# Fitting a nanobody to a fungal TIR domain

How does a binder grip a surface where charged side chains lie among greasy ones? Covering a hydrophobic patch is favorable, but stripping water from a nearby charge is costly unless a polar partner replaces it. That is the problem at this largely helical, acid-rich site on a TIR domain-containing protein from Fibularhizoctonia psychrophila.

Target sequence: MANVEISSTKQPSSFQCIIFYRWYTDNGVRERGRVMARLVGELLKSMGVLVWLDQFTMSRDTRREDVCDHITEGFQKAQMVIFLSAPGDWDRFLEDDDIHRWEWEISMNSDKPMWLLQYEMPLGAEIPGLDLSRRLKAFSEWLASLASRRDIHIRTLTMDTIDSVLVEVAKRAKHTPEKLRLQRGNHQL

Starting nanobody: QVQLVETGGGLVQAGGSLRLSCAASGNISNLYNMGWFRQAPGKQRELVAAISLAGFAKYADSVKGRFTISRDNTKGSVYLQMNSLKPEDTAVYYCAAIFVGRKYTEPDYWGRGTQVTVSS

Predicted structure:
Amino acid sequence: MANVEISSTKQPSSFQCIIFYRWYTDNGVRERGRVMARLVGELLKSMGVLVWLDQFTMSRDTRREDVCDHITEGFQKAQMVIFLSAPGDWDRFLEDDDIHRWEWEISMNSDKPMWLLQYEMPLGAEIPGLDLSRRLKAFSEWLASLASRRDIHIRTLTMDTIDSVLVEVAKRAKHTPEKLRLQRGNHQL
Amino acid sequence: QVQLVETGGGLVQAGGSLRLSCAASGNISNLYNMGWFRQAPGKQRELVAAISLAGFAKYADSVKGRFTISRDNTKGSVYLQMNSLKPEDTAVYYCAAIFVGRKYTEPDYWGRGTQVTVSS
């Protein structure tokens, strides 16, 4: 019988969460976000969470137009969205071709629970609250508008909090109501 | 395949206003930024305005403050409100769809265009 269906890229039919992060902050330089997303994704997987993460599913050489299709598929199958954010991740937010802004936009237009996990590297470094707020003023107004329409769970990852935060996230990911997924599916029928 | 159809063009006196509309067929709401371009006779087609899914807009300097782009994602429609029109705004205006992740200078789909003529 046919052996054609063996594939290293086969995905589950659903995911409990999807992780979005900034690939490159500036000039194509790889950033701490890729490392942090892998760490968070692996830790959540070890807690039994079904996680969609680009690093688990896509080649680094994936064509740009194919990237958005893969993200759309993963997003549609995920019950919950996790954003990882560090200072500087917002600097490119208004660029024409910013896929990370698009990830925020599709998430905002959905009914999926949203989590924003803030951090700085090295993990445990202080995140200047006042300085971060000033840098993100225009974005913070947009985010506040989003928060008034949606529940957004915001947490800070440090060496002291990462275990408890990820346990909380994992617990919420495993208990996301099936009704939310069914209501969305009915609207698409 | 995406099809884009523009309406609302016409002749208007300098200082006047027009509103262009673009109806999009197909399901483009989540995968495309939308834009308006224009092409005057003998000139290259240029970006006038573009708008992202959530409404982040970008404008050419020559129209900033006079033109407003908007979109209605439930209808699949895109609009360009043009105020304080000048004779130099005379052109064929094209609706465009730009796949997310591409520069606004690289649309994937174009409408047929609608003529706007501003008389002095």

All structures and outcomes here come from computational prediction, not measurement. Numbering is sequential along each chain, with no antibody scheme. Each step changes the reference, the best nanobody so far, in its binding loops (CDR1, CDR2 and CDR3).

## N30I+F99R

Does N30I+F99R make the binder less sticky toward the target? No, it is predicted to become stickier. In CDR1, Ile30 keeps the backbone hydrogen bond to target Trp102 and adds packing against target Thr72 and Ile106. In CDR3, Arg99 trades phenylalanine's contact with target Glu65 and Cys68 for a salt bridge to target Asp69 and a hydrogen bond to the Glu65 backbone. Either change could explain the gain, and both are carried forward.

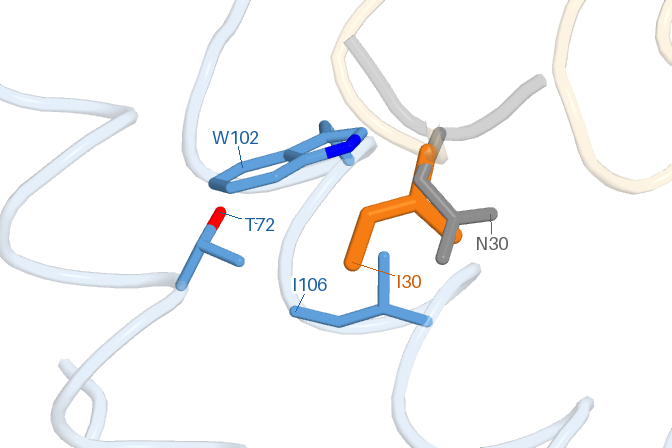
N30I beside target Thr72, Trp102 and Ile106, with the old side chain gray, the new one orange and target residues blue. Here and below, any dashes link polar atoms that lie close in one sampled model; a bond that most other predictions lack is treated as absent in the text.

## R99Y+Y104Q

Is R99Y+Y104Q a poorer binder than the reference? Yes, it is predicted to be far poorer. It removes Arg99, which pairs with target Asp69, and Tyr104, which lies against target Asp96. No reliable pose emerges, so there are no new contacts to interpret.

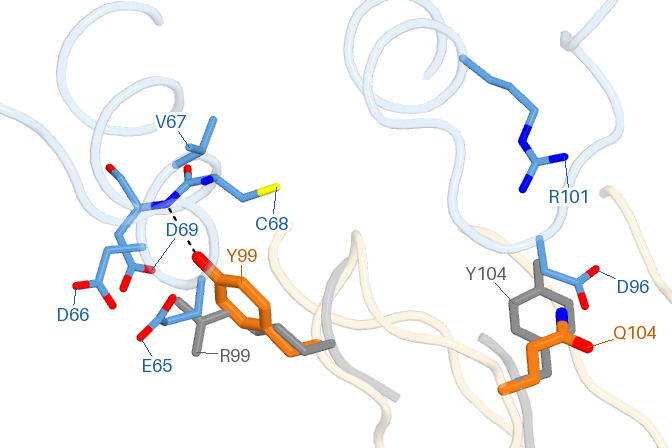
R99Y+Y104Q with target Glu65, Asp69 and Asp96.

## L31N+A54G

Is L31N+A54G tolerated without loss of affinity? Yes, and predicted affinity even improves. Asn31 exchanges leucine's packing against target Cys68 and Trp102 for a hydrogen bond to target Thr72. In CDR2, Gly54 gives up alanine's contact with target Glu105 and Trp142 but restores a backbone hydrogen bond to Glu105, lost in the first step. Removing the methyl may help the backbone settle there. This design becomes the reference.

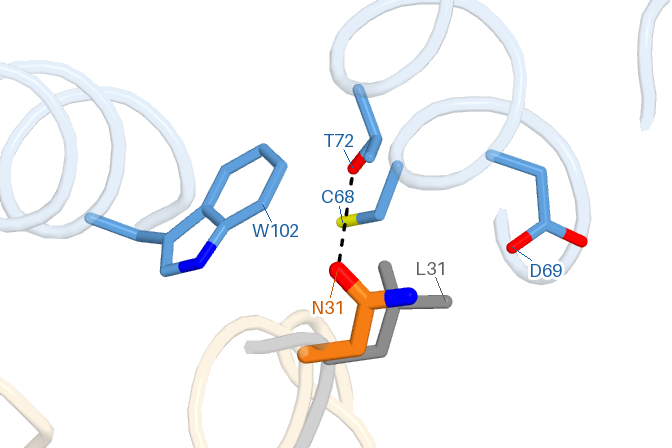
L31N among target Cys68, Asp69, Thr72 and Trp102.

## N33L+F56V

With N33L+F56V, does the binder become less sticky? Yes, much less, by prediction. Asn33 only grazes the target, and Leu33 finds no lasting partner. Phe56 rests against target Leu94, Arg101 and Phe139, whereas Val56 meets Arg101 and Trp142, perhaps fitting this patch less well. Binder Lys103 also loses its salt bridge to target Asp97.

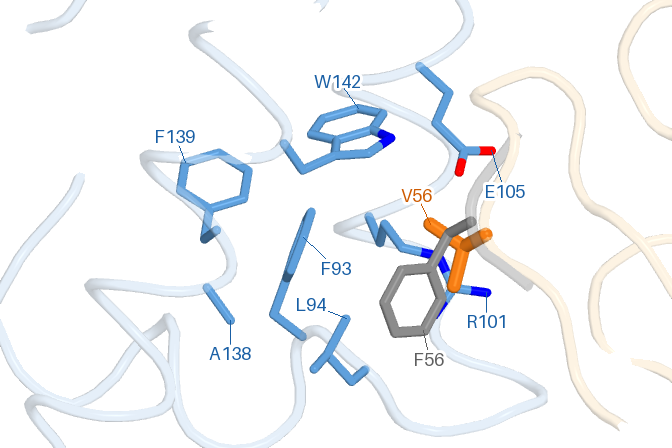
F56V with target Leu94, Arg101, Phe139 and Trp142.

## V100M+G101Q

Does V100M+G101Q bind more poorly than the reference? Yes, modelled binding is far poorer. Met100 keeps valine's contacts with target Cys68 and Trp102 and reaches Asp97. Gly101 bonds through its backbone to target Arg64, while Gln101 bonds to the target backbone at Arg64, Val67 and Cys68. However, binder Lys103 and Tyr104 lose their bonds to target Asp97 and Asp96, suggesting that the added bulk displaces the rest of CDR3.

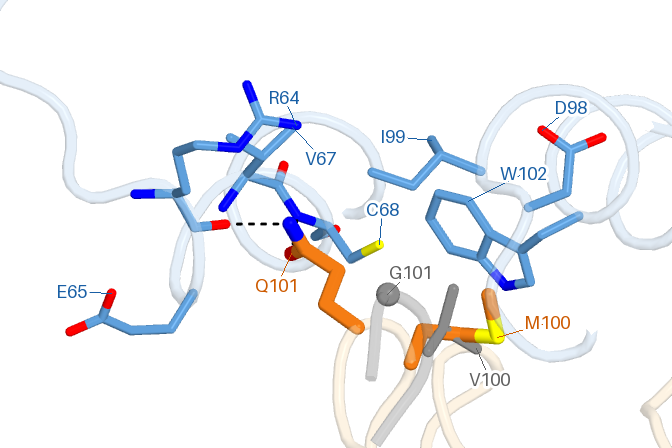
V100M+G101Q with target Arg64, Val67, Cys68 and Trp102.

## K103R+Y104F

Can the binder take K103R+Y104F without losing affinity? Yes, predicted affinity is about unchanged. Phe104 preserves tyrosine's packing and backbone hydrogen bond with target Asp96, so the hydroxyl seems dispensable. Arg103 loses lysine's salt bridge to target Asp97, which suggests that this bridge is not essential. The reference stays as it is.

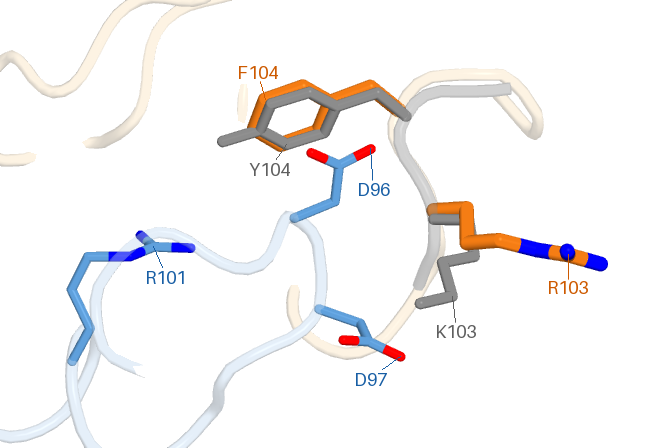
K103R+Y104F near target Asp96, Asp97 and Arg101.

## L53H+G101K

Does L53H+G101K reduce stickiness? Yes, the computed drop is large. Leu53 touches target Glu105 and Ile106, but His53 retains only Ile106. Lys101 leans on target Arg64 and Glu65 without glycine's backbone hydrogen bond, and forms no salt bridge despite the nearby acids.

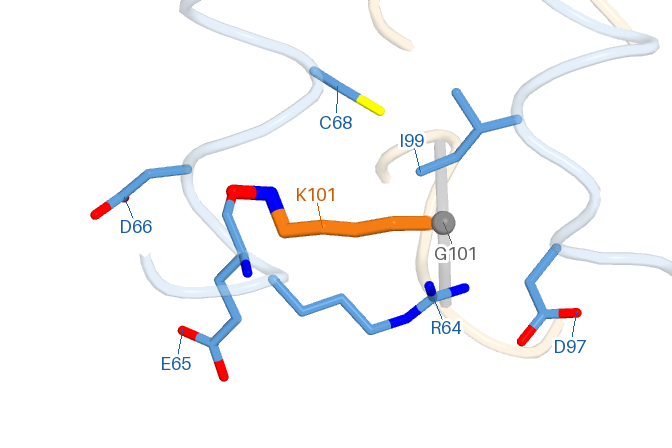
G101K with target Arg64, Glu65 and Cys68.

## G54S+R102L

Is G54S+R102L a poorer binder than the reference? No, it is predicted to be roughly equivalent. Ser54 keeps the backbone hydrogen bond to target Glu105 and adds hydrogen bonds to target Glu105 and Asn109. Leu102 contacts target Glu65, where Arg102 only brushes target Asp96 and Asp97. The new bonds may merely repay the cost of displacing water. Neither change is kept.

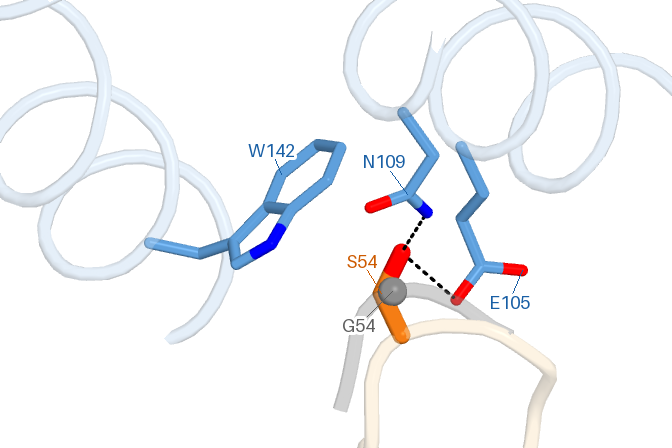
G54S beside target Glu105, Asn109 and Trp142.

## I30L+S52D

Is affinity preserved with I30L+S52D? No, predicted affinity falls sharply. Leu30 keeps the backbone bond to target Trp102 but loses isoleucine's contact with target Ile106. Ser52 hydrogen-bonds to target Glu105, whereas Asp52 puts a negative charge beside it. That repulsion may outweigh its new salt bridge to target Arg101.

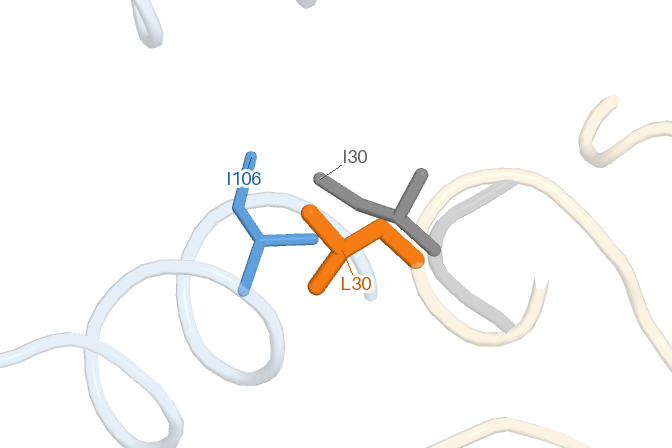
I30L next to target Ile106.

## R99Q+R102Y

Is the binder less sticky with R99Q+R102Y? Yes, it is expected to be much less sticky. Gln99 bonds to the backbone of target Glu65 but cannot replace arginine's salt bridge to target Asp69. Tyr102, replacing a loosely engaged arginine, bonds to the same backbone and rests on target Arg64. The missing charge pair is a plausible cause, though it is not tested alone.

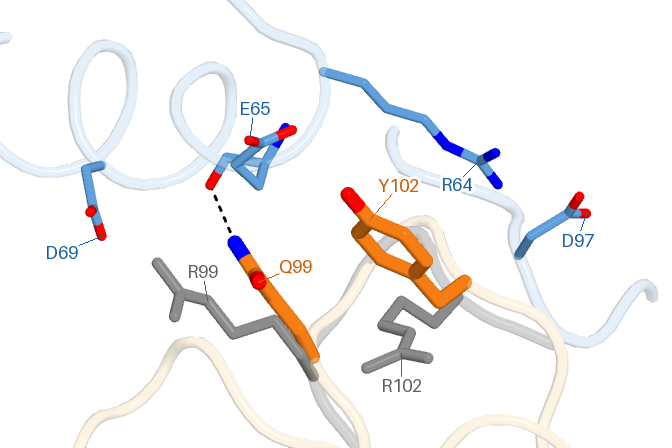
R99Q+R102Y with target Arg64, Glu65 and Asp69.

## G55S+G101K

Does G55S+G101K give a poorer binder? Yes, a poorer one is predicted. Gly55 scarcely reaches target Glu105, and Ser55 makes no stable contact. Lys101 touches target Glu65 and again lacks the backbone bond to target Arg64. This repeat alongside a different change casts suspicion on the lysine.

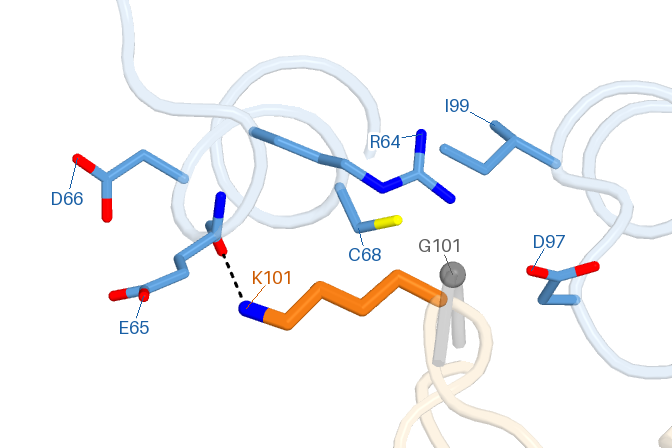
G101K near target Arg64, Glu65 and Asp66.

## S52R+Y104S

Is S52R+Y104S tolerated at no cost in affinity? No, much of the modelled affinity is lost. Arg52 replaces serine's hydrogen bond to target Glu105 with a salt bridge, but approaches the positive target Arg101. Ser104 loses tyrosine's hold on target Asp96. The whole pose shifts, and binder Gly54 no longer bonds to target Glu105.

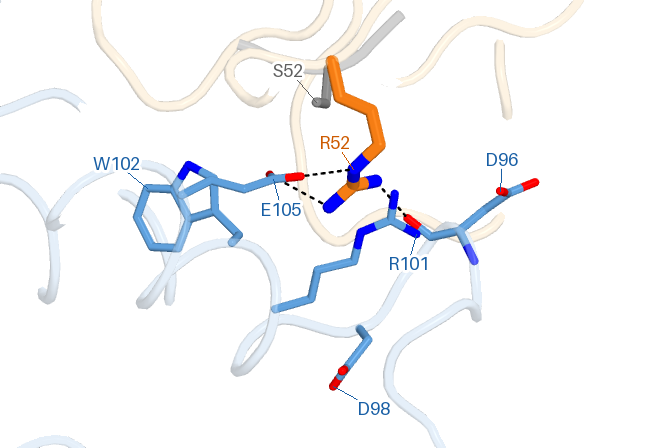
S52R among target Asp96, Arg101 and Glu105.

## N33Y+F56W

Does N33Y+F56W leave the binder less sticky? Yes, far less in the prediction. Tyr33 remains as peripheral as asparagine. Trp56 spreads onto target Phe93, Glu105 and Trp142 while leaving Phe139. Binder Gly54 and Gly101 lose their backbone bonds to the target, so the larger ring may be pushing the loops out of position.

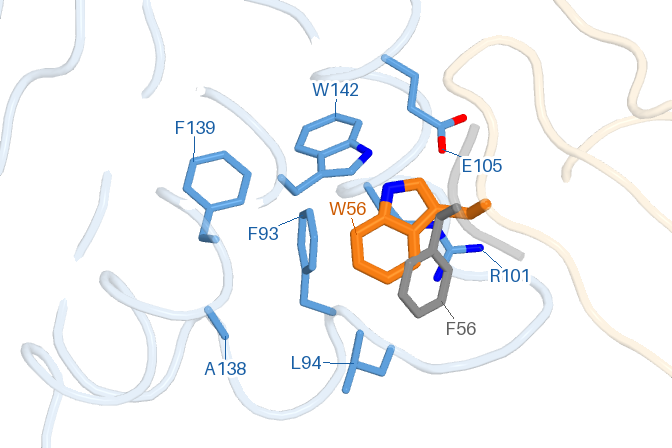
F56W with target Phe93, Leu94, Phe139 and Trp142.

## G54H+Y104N

Is G54H+Y104N a weaker binder than the reference? Yes, computed binding is far weaker. In the reference, Gly54 and Tyr104 make backbone bonds to target Glu105 and Asp96. The variant cannot be placed with confidence, so its contacts offer no explanation.

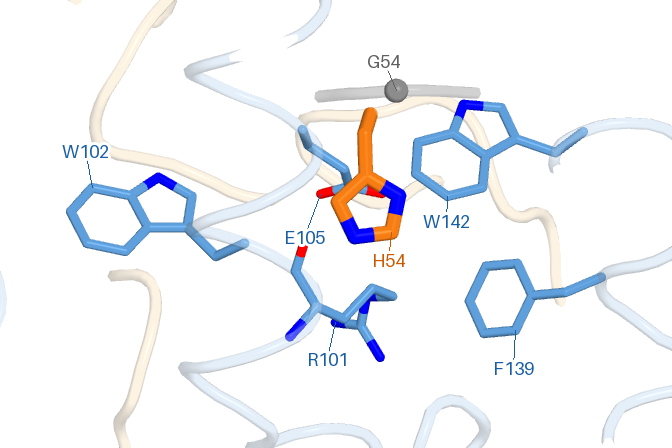
G54H, laid onto the reference pose, near target Arg101, Glu105 and Trp142.

## R102H+K103N

Does affinity hold with R102H+K103N? No, the predicted loss is large. His102 gains contact with target Glu65, but Asn103 lets go of target Asp97, and binder Tyr104 loses its backbone bond to target Asp96. Since K103R+Y104F sheds the salt bridge harmlessly, the disturbance at position 104 may matter more.

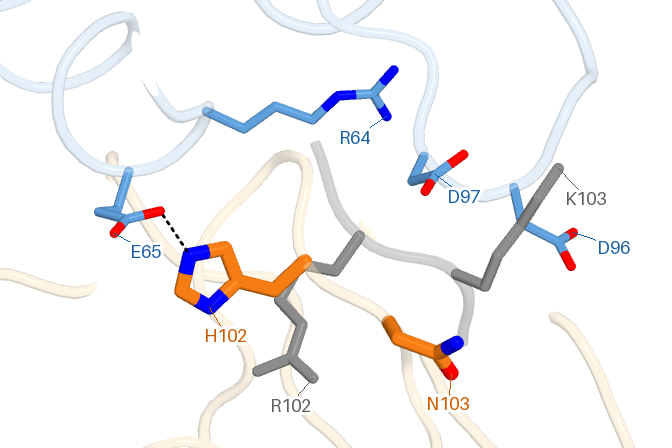
R102H+K103N with target Glu65, Asp96 and Asp97.

## G101Y+Y104R

Does stickiness fall with G101Y+Y104R? Yes, it is predicted to fall steeply. Tyr101 hydrogen-bonds to target Arg64 and adds packing against target Arg64, Cys68 and Ile99. Yet Arg104, despite its complementary charge, does not hold target Asp96 as tyrosine does, and binder Lys103 parts from target Asp97.

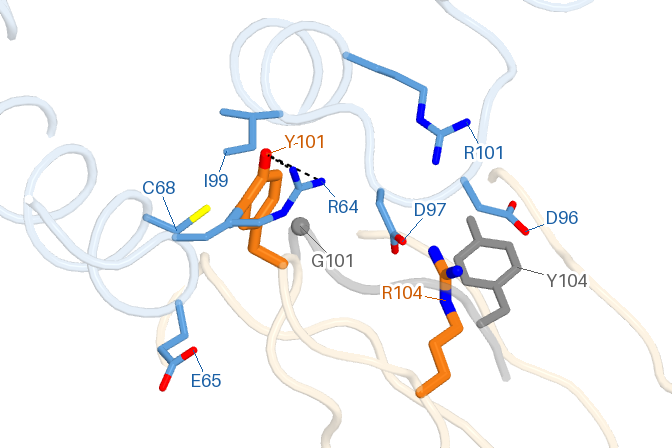
G101Y+Y104R with target Arg64, Cys68, Asp96 and Ile99.

## What does this target want from a binder?

The best design is N30I+L31N+A54G+F99R. It is predicted to bind far better than the starting nanobody, with moderate confidence in the modelled interface.

Final sequence: QVQLVETGGGLVQAGGSLRLSCAASGNISINYNMGWFRQAPGKQRELVAAISLGGFAKYADSVKGRFTISRDNTKGSVYLQMNSLKPEDTAVYYCAAIRVGRKYTEPDYWGRGTQVTVSS

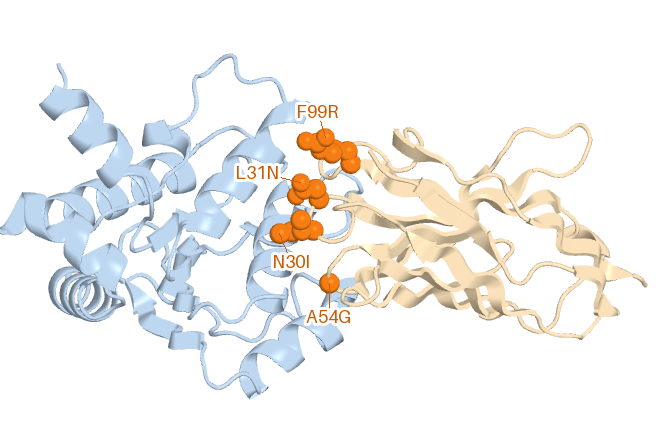
The whole final complex, with the target pale blue, the binder pale orange and the side chains that differ from the start as orange spheres.

Because changes come in pairs, preferences at single positions are inferences. The predictions favor a positive Arg99 facing target Asp69, hydrophobic Ile30 and Leu53 against target Ile106, and polar Asn31 at target Thr72. Near target Glu105 they favor a neutral Ser52 and a glycine or serine at binder position 54. Phe56 suits the patch around target Leu94 and Phe139, compact Val100 and Gly101 suit target Cys68 and Arg64, and tyrosine or phenylalanine at binder position 104 suits target Asp96.

In the binder, the predictions disfavor either charge at position 52, a smaller or larger side chain at 56, bulk at 101 and loss of the aromatic ring at 104. They favor keeping the existing backbone hydrogen bonds over adding contacts at their expense.